User: The target is a CsbD-like protein from Flavobacteriales: MENSQKKTNEAFKITGNWANQSKELKSKFSQLTDEDLKFEAGKENELLKRVENRLKKGREEVINIIKKGQPKAV

The starting antibody Fv, numbered sequentially along each chain: VH: EVQLVESGGGLVQPGGSLRLSCAASGFTISSYWMHWVRQAPGKGLEWVAAINSYYGTAYYADSVKGRFTISADTSKNTAYLQMNSLRAEDTAVYYCSRLRGGETPSVWGQGTLVTVSS VL: DIQMTQSPSSLSASVGDRVTITCRASQDIFFSLAWYQQKPGKAPKLLIYSADDLESGVPSRFSGSRSGTDFTLTISSLQPEDFATYYCQQDHNDVDTFGQGTKVEIK

Here is the predicted structure of the unmutated complex.
């Protein structure tokens, strides 16, 4: 495998209040749907795939967006 | 050092085909969305297509849908644009790009010229 | 497709002037807008992403702002190297679109 996504996936877990984090994400990225943001513990990879494809962003960028909680208000 | 190099442009007749290549160095293309953007002589920029080669997800502009196919070979770290049924309005410089990813800066190639003319 | 209407198509300005360029989106794209600079014979260069975030290495005289579906690129004090064509680009949906461009010329 020729990419860094394996290392990123092994390190990434969603912590804290996902309901609040997902609300902040939608305020910046309104194209995200509730289905895109559906999350169950242990299914971080599935969540990341949906968000990466919806936003046309790479995994590292999506992880950083989630970790920092930096959506801009609409 | 991050670099993108396009190749495969040239002169082709209407109805013909060309395949453009975008060779990447200094980063792994499967970690980013790769894009094709074109610019007709003396005109503005037009987005053409994008691919995430890790998932195989691709999107196309309506003007090229059904005629162009974006693809990638991750073992060669190279993206491709297969252009079929070419028309005069497809004449342009074709750029490949890694658009900005988080803290990772955007990168553009130098472009390759495609001329569709009889 | 989301249309991006950019204005003006061209402008003349002097070194030191404050320059503003606008784009209007045909529908709400929230913050999904970038600004690019292009000089003749060169690939575009990203200036602003997410409507108002400055790209690394871009001078702070460049700034972006959003009011609803209207977006503005501002150059606070025009420099000789800023004479170029500027494009906005939206990436809100699966199809990206560019504005038609604004050429900034020496007065």
């Amino acid at each position: 495998m020729e990419n860094s996504q394996k290392k990123t996936n092994e390190a990434f877990k969603i912590t804290g209040n996902w309901a609040n984090q997902s609300k902040e994400l939608k305020s910046k990225f309104s194209q995200l749907t509730d289905e895109d943001l559906k999350f169950e513990a242990g299914k971080e990879n599935e969540l990341l795939k949906r968000v990466e494809n919806r936003l046309k962003k790479g995994r590292e960028e999506v992880i950083n967006i989630i970790k920092k909680g930096q959506p801009k208000a609409v | 050092e991050v670099q993108l190099v396009e190749s495969g442009g040239g002169l082709v007749q209407p109805g013909g085909s060309l395949r453009l290549s975008c060779a990447a160095s200094g980063f792994t293309i499967s970690s980013y969305w790769m894009h094709w953007v074109r610019q007709a002589p003396g005109k503005g920029l037009e987005w053409v297509a994008a691919i995430n080669s890790y998932y195989g997800t691709a999107y196309y502009a309506d003007s090229v849908k059904g005629r162009f196919t974006i693809s990638a070979d991750t073992s060669k770290n190279t993206a491709y644009l297969q252009m079929n049924s070419l028309r005069a309005e497809d004449t342009a410089v074709y750029y490949c790009s890694r658009l900005r990813g988080g803290e990772t800066p955007s990168v553009w190639g130098q472009g390759t010229l495609v001329t569709v003319s009889s | 497709d989301i249309q991006m209407t950019q204005s003006p198509s061209s402008l003349s300005a002097s070194v030191g002037d404050r320059v503003t360029i606008t784009c209007r989106a045909s529908q709400d794209i929230f913050f999904s807008l970038a600004w690019y600079q292009q000089k003749p014979g060169k690939a575009p260069k990203l200036l602003i992403y997410s409507a108002d975030d400055l790209e690394s290495g871009v001078p702070s005289r460049f700034s972006g702002s959003r009011s609803g579906t209207d977006f503005t690129l501002t150059i606070s004090s025009l420099q000789p190297e800023d004479f170029a064509t500027y494009y906005c680009q939206q990436d809100h949906n699966d199809v990206d679109t560019f504005g038609q461009g604004t050429k900034v010329e020496i007065k």

Where does it sit?

Expert: The heavy chain covers the target's helical K49, E52 and N53 and the K56–K57 loop, reaching E61 and K68. The light chain meets target S30, Q31, K56 and K72. All structures and binding effects here come from computational prediction, not laboratory measurement.

User: Heavy-chain Y59 hydrogen-bonds to the target's N53 backbone and rests on K56. Light-chain F31 lies against target K72 and V74, and light-chain S50 grazes K72. With heavy-chain Y59S + light-chain F31W + S50Y, is binding tightened or loosened?

Expert: Greatly loosened, by the look of the prediction, with no reliable placement. Serine probably cannot reach where tyrosine does, and the larger light-chain rings may crowd the surface.

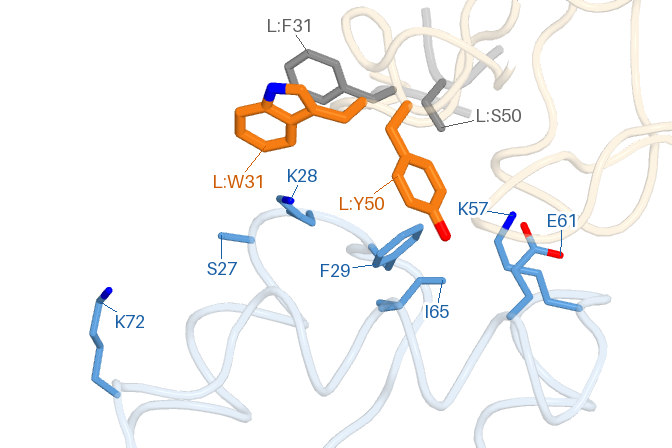
Light-chain S50Y and F31W near target K28, F29 and K72, with old side chains gray, new ones orange and target residues blue. Throughout, dashed lines are the polar contacts of just the one model drawn; the text counts only contacts that most of the models share.

User: Heavy-chain G101 brushes target E61, and light-chain F30 rests on target S30. Assume heavy-chain G101F + light-chain F30G were introduced. Is binding predicted to drop?

Expert: Yes, it is predicted to drop. The docking is uncertain, so contacts offer no explanation, though both swaps could alter loop flexibility.

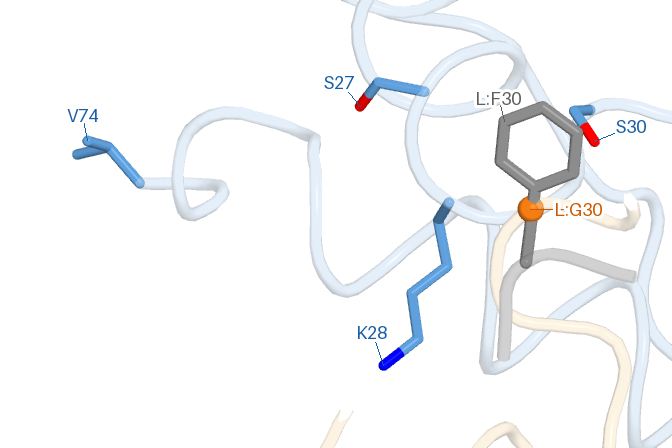
Light-chain F30G beside target S27, K28 and S30.

User: Heavy-chain Y54 has no stable target contact, while light-chain F30 leans on target S30. State whether heavy-chain Y54F + light-chain F30L is favourable or unfavourable.

Expert: Unfavourable, as modelled. Both swaps are conservative, yet no dependable complex emerges, and the cause is unclear.

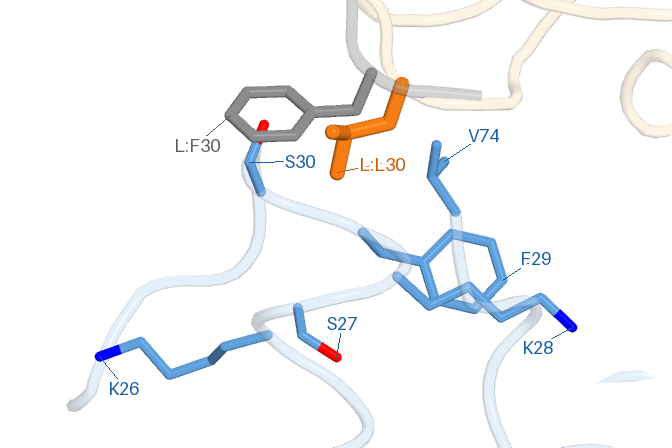
Light-chain F30L beside target K28, F29 and S30.

User: Heavy-chain W33 lies across target N53, K56 and K57, hydrogen-bonding to the K57 backbone. Heavy-chain G102 bonds through its backbone to target E61, and heavy-chain T104 has no steady partner. Could heavy-chain W33Q + G102K + T104R give a tighter hold?

Expert: No, a much looser hold is predicted, without a settled pose. Losing the broad tryptophan ring plausibly hurts, as may adding positive charges near a lysine-rich surface.

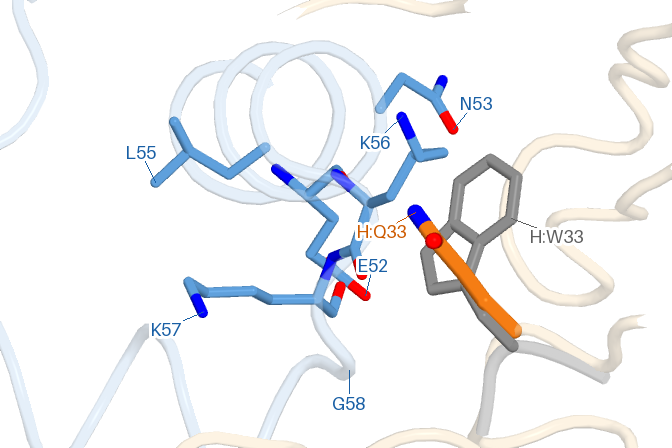
Heavy-chain W33Q, laid onto the earlier pose, near target N53, K56 and K57.

User: In CDR-H3, neither heavy-chain L99 nor T104 touches the target consistently. Should heavy-chain L99H + T104E go into the affinity-maturation round?

Expert: Yes; the pair is predicted to boost binding greatly, and this variant becomes the current lead. Heavy-chain H99 hydrogen-bonds to target E61, which leucine cannot do. That probably helps, whereas heavy-chain E104 sits near the like-charged target E60. The binder also shifts, giving up the heavy-chain G102 bond to target E61 and the salt bridges from light-chain D52 and D53 to target K72.

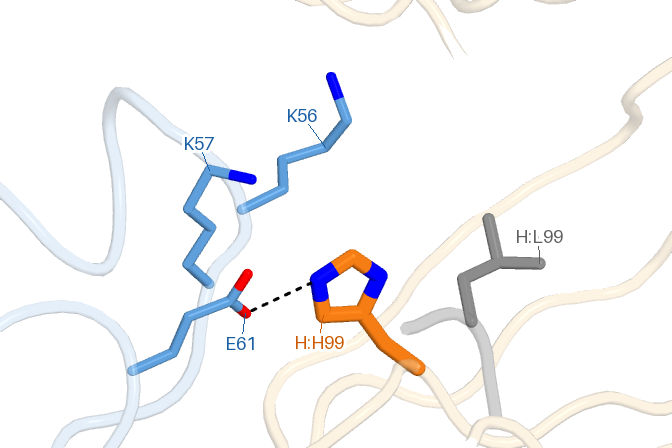
Heavy-chain L99H near target K56, K57 and E61.

User: Heavy-chain T28 and light-chain S50 now lack steady contacts. Light-chain H92 sits against target S30 and Q31, bonding to Q31 through backbone and side chain. With heavy-chain T28I + light-chain S50N + H92Y, is binding tightened or loosened?

Expert: Tightened, the prediction suggests, making this the current lead. Light-chain N50 meets target F29 and hydrogen-bonds to K57. Light-chain Y92 keeps the packing and backbone bond, but its side chain bonds to target S30 instead. Heavy-chain I28 only grazes target M1, so the light-chain swaps, with their longer polar reach, seem the likelier contributors.

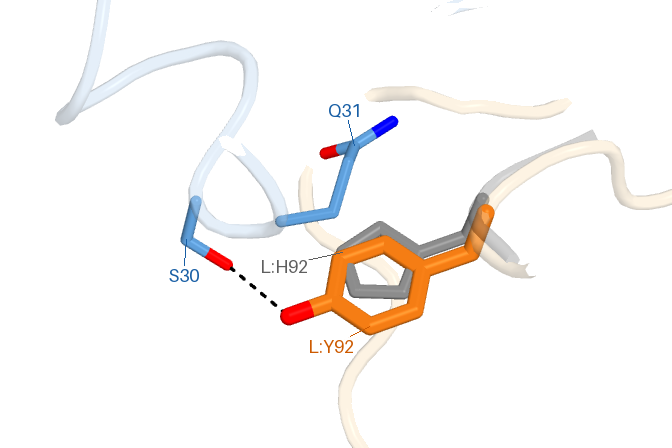
Light-chain H92Y beside target S30 and Q31.

User: Heavy-chain G101 skims target E61, light-chain S32 hydrogen-bonds to target Q31, and light-chain D94 skims target K56. Assume heavy-chain G101D + light-chain S32P + D94G were introduced. Is binding predicted to drop?

Expert: Yes, a drop is predicted. Heavy-chain D101 bonds to the backbone of target E60 and E61 but brings negative charge beside E61, and heavy-chain R100 stops packing there. Light-chain P32 touches target F29 without serine's bond, and light-chain N93 loses its bond to target K56. Repulsion and lost bonds may outweigh the gains.

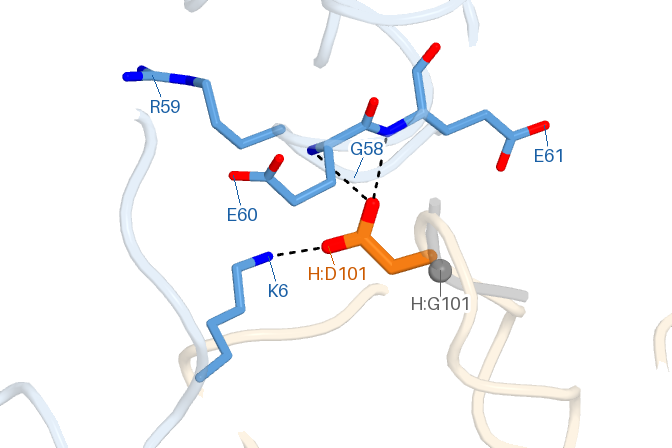
Heavy-chain G101D near target G58, E60 and E61.

User: Heavy-chain N52 lightly touches target E52 and N53, while heavy-chain R100 packs against target E61 and forms a salt bridge with it. State whether heavy-chain N52F + R100V is favourable or unfavourable.

Expert: Strongly unfavourable, by prediction. Heavy-chain F52 presses on target K49, E52 and N53, but the binder moves and heavy-chain Y55 releases target E52. Valine cannot pair with target E61's charge, so both swaps may contribute.

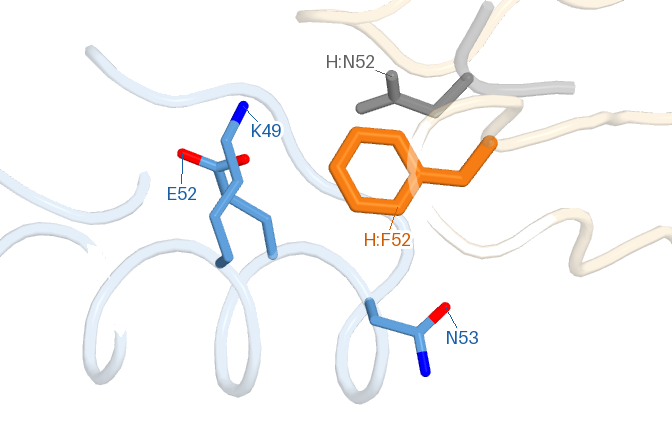
Heavy-chain N52F against target K49, E52 and N53.

User: Heavy-chain H99 hydrogen-bonds to target E61, and light-chain F30 rests on target S30. Could heavy-chain H99N + light-chain F30Q give a tighter hold?

Expert: No, the computed hold is far looser. Light-chain Q30 contacts target K28 and S30, but heavy-chain N99 forms no bond to target E61. Heavy-chain R100 and G102 also let go of target E61 and N64, respectively, suggesting that histidine steadies the loop.

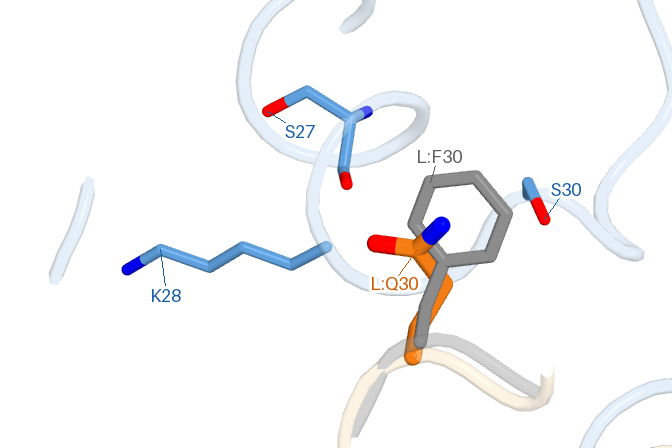
Light-chain F30Q beside target S27, K28 and S30.

User: Heavy-chain S31 hydrogen-bonds to target N3, light-chain F30 lies on target S30, and the light-chain N93 backbone bonds to target K56. Should heavy-chain S31I + light-chain F30I + N93P go into the maturation round?

Expert: No; they are predicted to undermine binding badly, leaving no trustworthy pose. Isoleucine lacks serine's hydroxyl, and proline may distort CDR-L3, but neither effect is isolated.

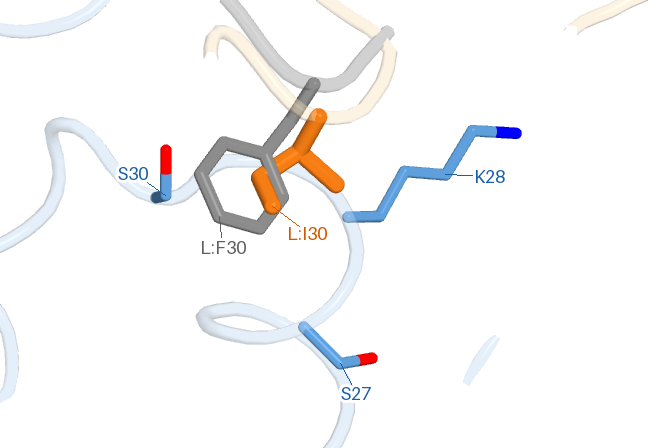
Light-chain F30I beside target S27, K28 and S30.

User: Heavy-chain S30 grazes target Q5, and light-chain D53 grazes target K28 and K68. Light-chain Y92 packs and bonds at target S30 and Q31. With heavy-chain S30T + light-chain D53N + Y92V, is binding tightened or loosened?

Expert: Loosened, going by the model. Light-chain V92 retains only the backbone bond to target Q31, and light-chain S32 loses its own bond there. The other swapped positions remain peripheral, so the missing tyrosine is the likelier cause.

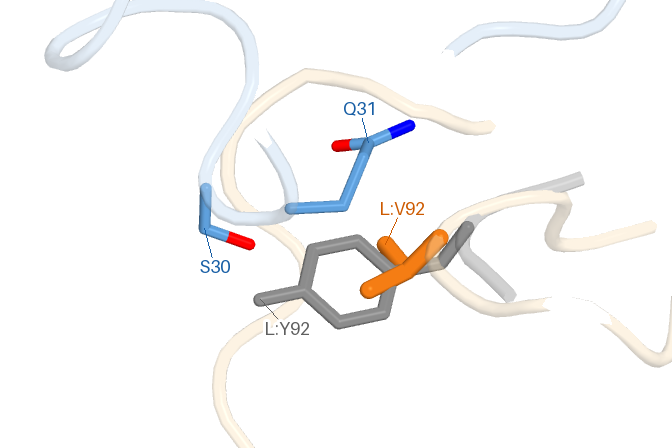
Light-chain Y92V beside target S30 and Q31.

User: Heavy-chain H99 bonds to target E61, light-chain S32 to target Q31, and light-chain Y92 to target S30 and Q31. Assume heavy-chain H99L + light-chain S32V + Y92H were introduced. Is binding predicted to drop?

Expert: Yes, it is predicted to drop sharply. The pose shifts, with light-chain V32 and H92 meeting target F29. Heavy-chain L99 finds no stable partner, and heavy-chain R100 loses target E61. Weakening both polar patches together probably explains the size of the fall.

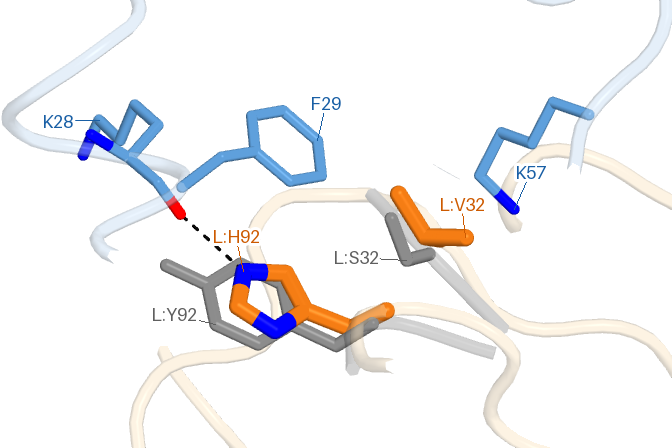
Light-chain Y92H and S32V near target K28, F29 and K57, with the old binder laid onto the new pose.

User: Heavy-chain Y54 has no lasting contact, and light-chain S32 bonds to target Q31. State whether heavy-chain Y54H + light-chain S32F is favourable or unfavourable.

Expert: Very unfavourable, as computed. Heavy-chain H54 stays uninvolved, while light-chain F32 packs against target F29, K57 and I65. The binder shifts, and heavy-chain H99 and R100 both lose target E61. The bulky ring appears to gain local packing at the expense of the overall fit.

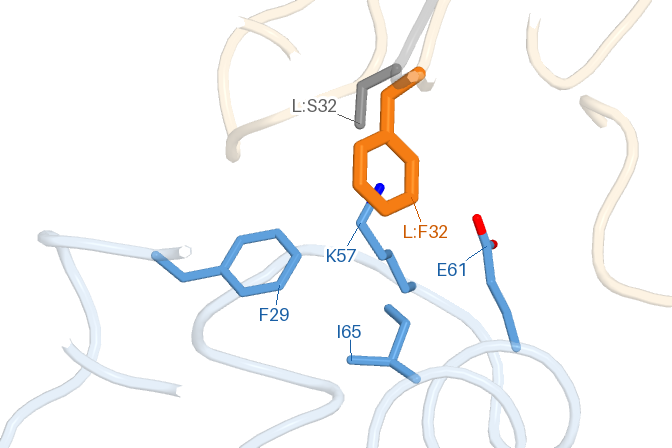
Light-chain S32F near target F29, K57 and I65, with the old binder laid onto the new pose.

User: Heavy-chain W33 spans target N53, K56 and K57. Light-chain D91 brushes target Q31, K56 and K57, and light-chain Y92 engages target S30 and Q31. Could heavy-chain W33F + light-chain D91N + Y92L give a tighter hold?

Expert: No, a far looser hold is expected, and no convincing complex forms. Phenylalanine lacks tryptophan's hydrogen-bond donor, leucine lacks tyrosine's hydroxyl, and a negative charge near the lysines disappears. Any of these could matter.

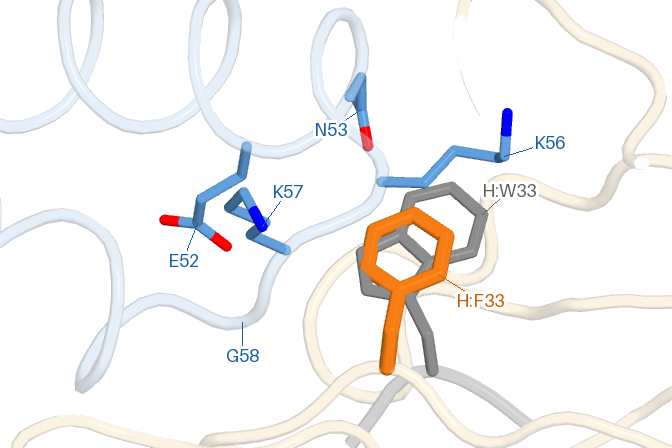
Heavy-chain W33F near target N53, K56 and K57.

User: Heavy-chain Y54 makes no regular contact, and light-chain F30 rests on target S30. Should heavy-chain Y54R + light-chain F30S go into the maturation round?

Expert: Optional; predicted binding is about unchanged, so the current lead stays. Heavy-chain R54 finds no partner, while light-chain S30 bonds to the target's K28 backbone. Heavy-chain Y55 loses target E52, but heavy-chain W33 and N52 gain bonds nearby. The light-chain F30 ring thus seems dispensable here, so its loss alone may not explain the earlier drops.

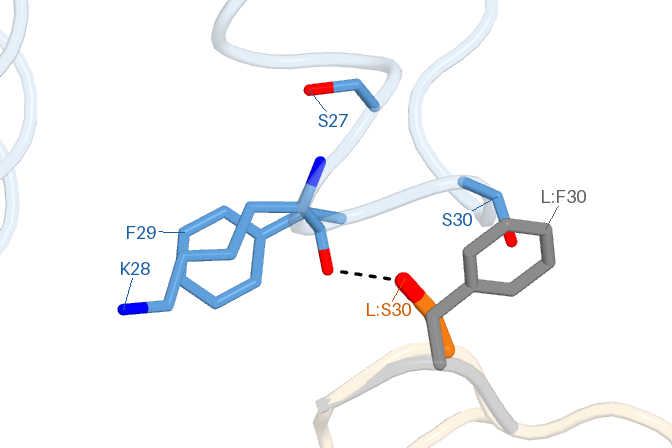
Light-chain F30S beside target K28, F29 and S30.

User: Heavy-chain H99 bonds to target E61. Light-chain N50 touches target F29 and bonds to K57, and light-chain D94 skims target K56. With heavy-chain H99A + light-chain N50S + D94S, is binding tightened or loosened?

Expert: Much loosened, according to the prediction. Heavy-chain A99 and light-chain S50 seem too short to reach their partners. Heavy-chain R100 again stops packing on target E61, and heavy-chain G102 loses target N64.

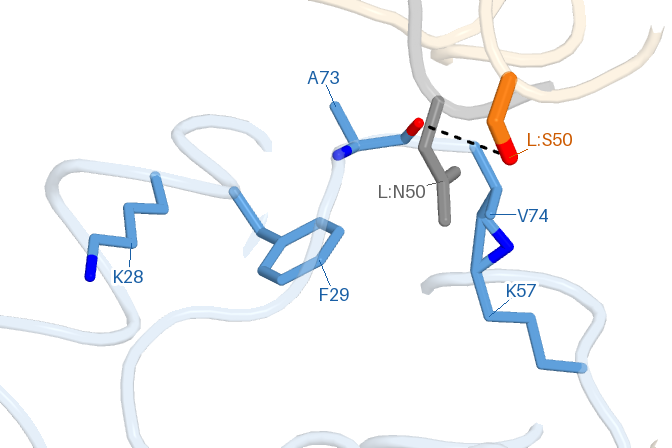
Light-chain N50S near target K28, F29 and K57.

User: Which design comes out best, and what does this target want?

Expert: The best carries heavy-chain T28I + L99H + T104E and light-chain S50N + H92Y. It is predicted to bind far better than the start, with a confidently modelled interface.

Its sequence: VH: EVQLVESGGGLVQPGGSLRLSCAASGFIISSYWMHWVRQAPGKGLEWVAAINSYYGTAYYADSVKGRFTISADTSKNTAYLQMNSLRAEDTAVYYCSRHRGGEEPSVWGQGTLVTVSS VL: DIQMTQSPSSLSASVGDRVTITCRASQDIFFSLAWYQQKPGKAPKLLIYNADDLESGVPSRFSGSRSGTDFTLTISSLQPEDFATYYCQQDYNDVDTFGQGTKVEIK

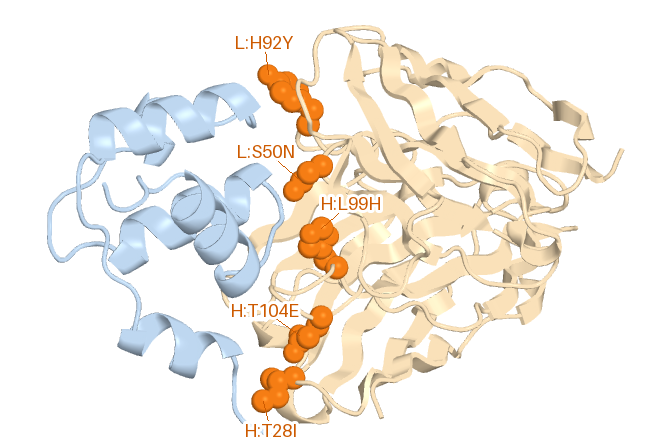
The final complex, with the target pale blue, the binder pale orange and side chains differing from the start as orange spheres.

The predictions favour histidine at heavy-chain 99 and arginine at 100, giving target E61 a hydrogen bond and a salt bridge. They favour keeping heavy-chain W33, Y55 and Y59, whose rings combine packing and hydrogen bonding along the target's K49–R59 stretch. On the light chain, they favour small, polar S32 for target Q31, N50 for target F29 and K57, and Y92 for target S30 and Q31, with the N93 backbone and acidic D96 holding target K56.

Light-chain 30 and heavy-chain 54 look more negotiable, at least as a serine and arginine pair. The predictions discourage nonpolar replacements at light-chain 32, an acid at heavy-chain 101, and extra packing that costs the bonds to target E61. Because every variant combines swaps, these single-position preferences remain inferences.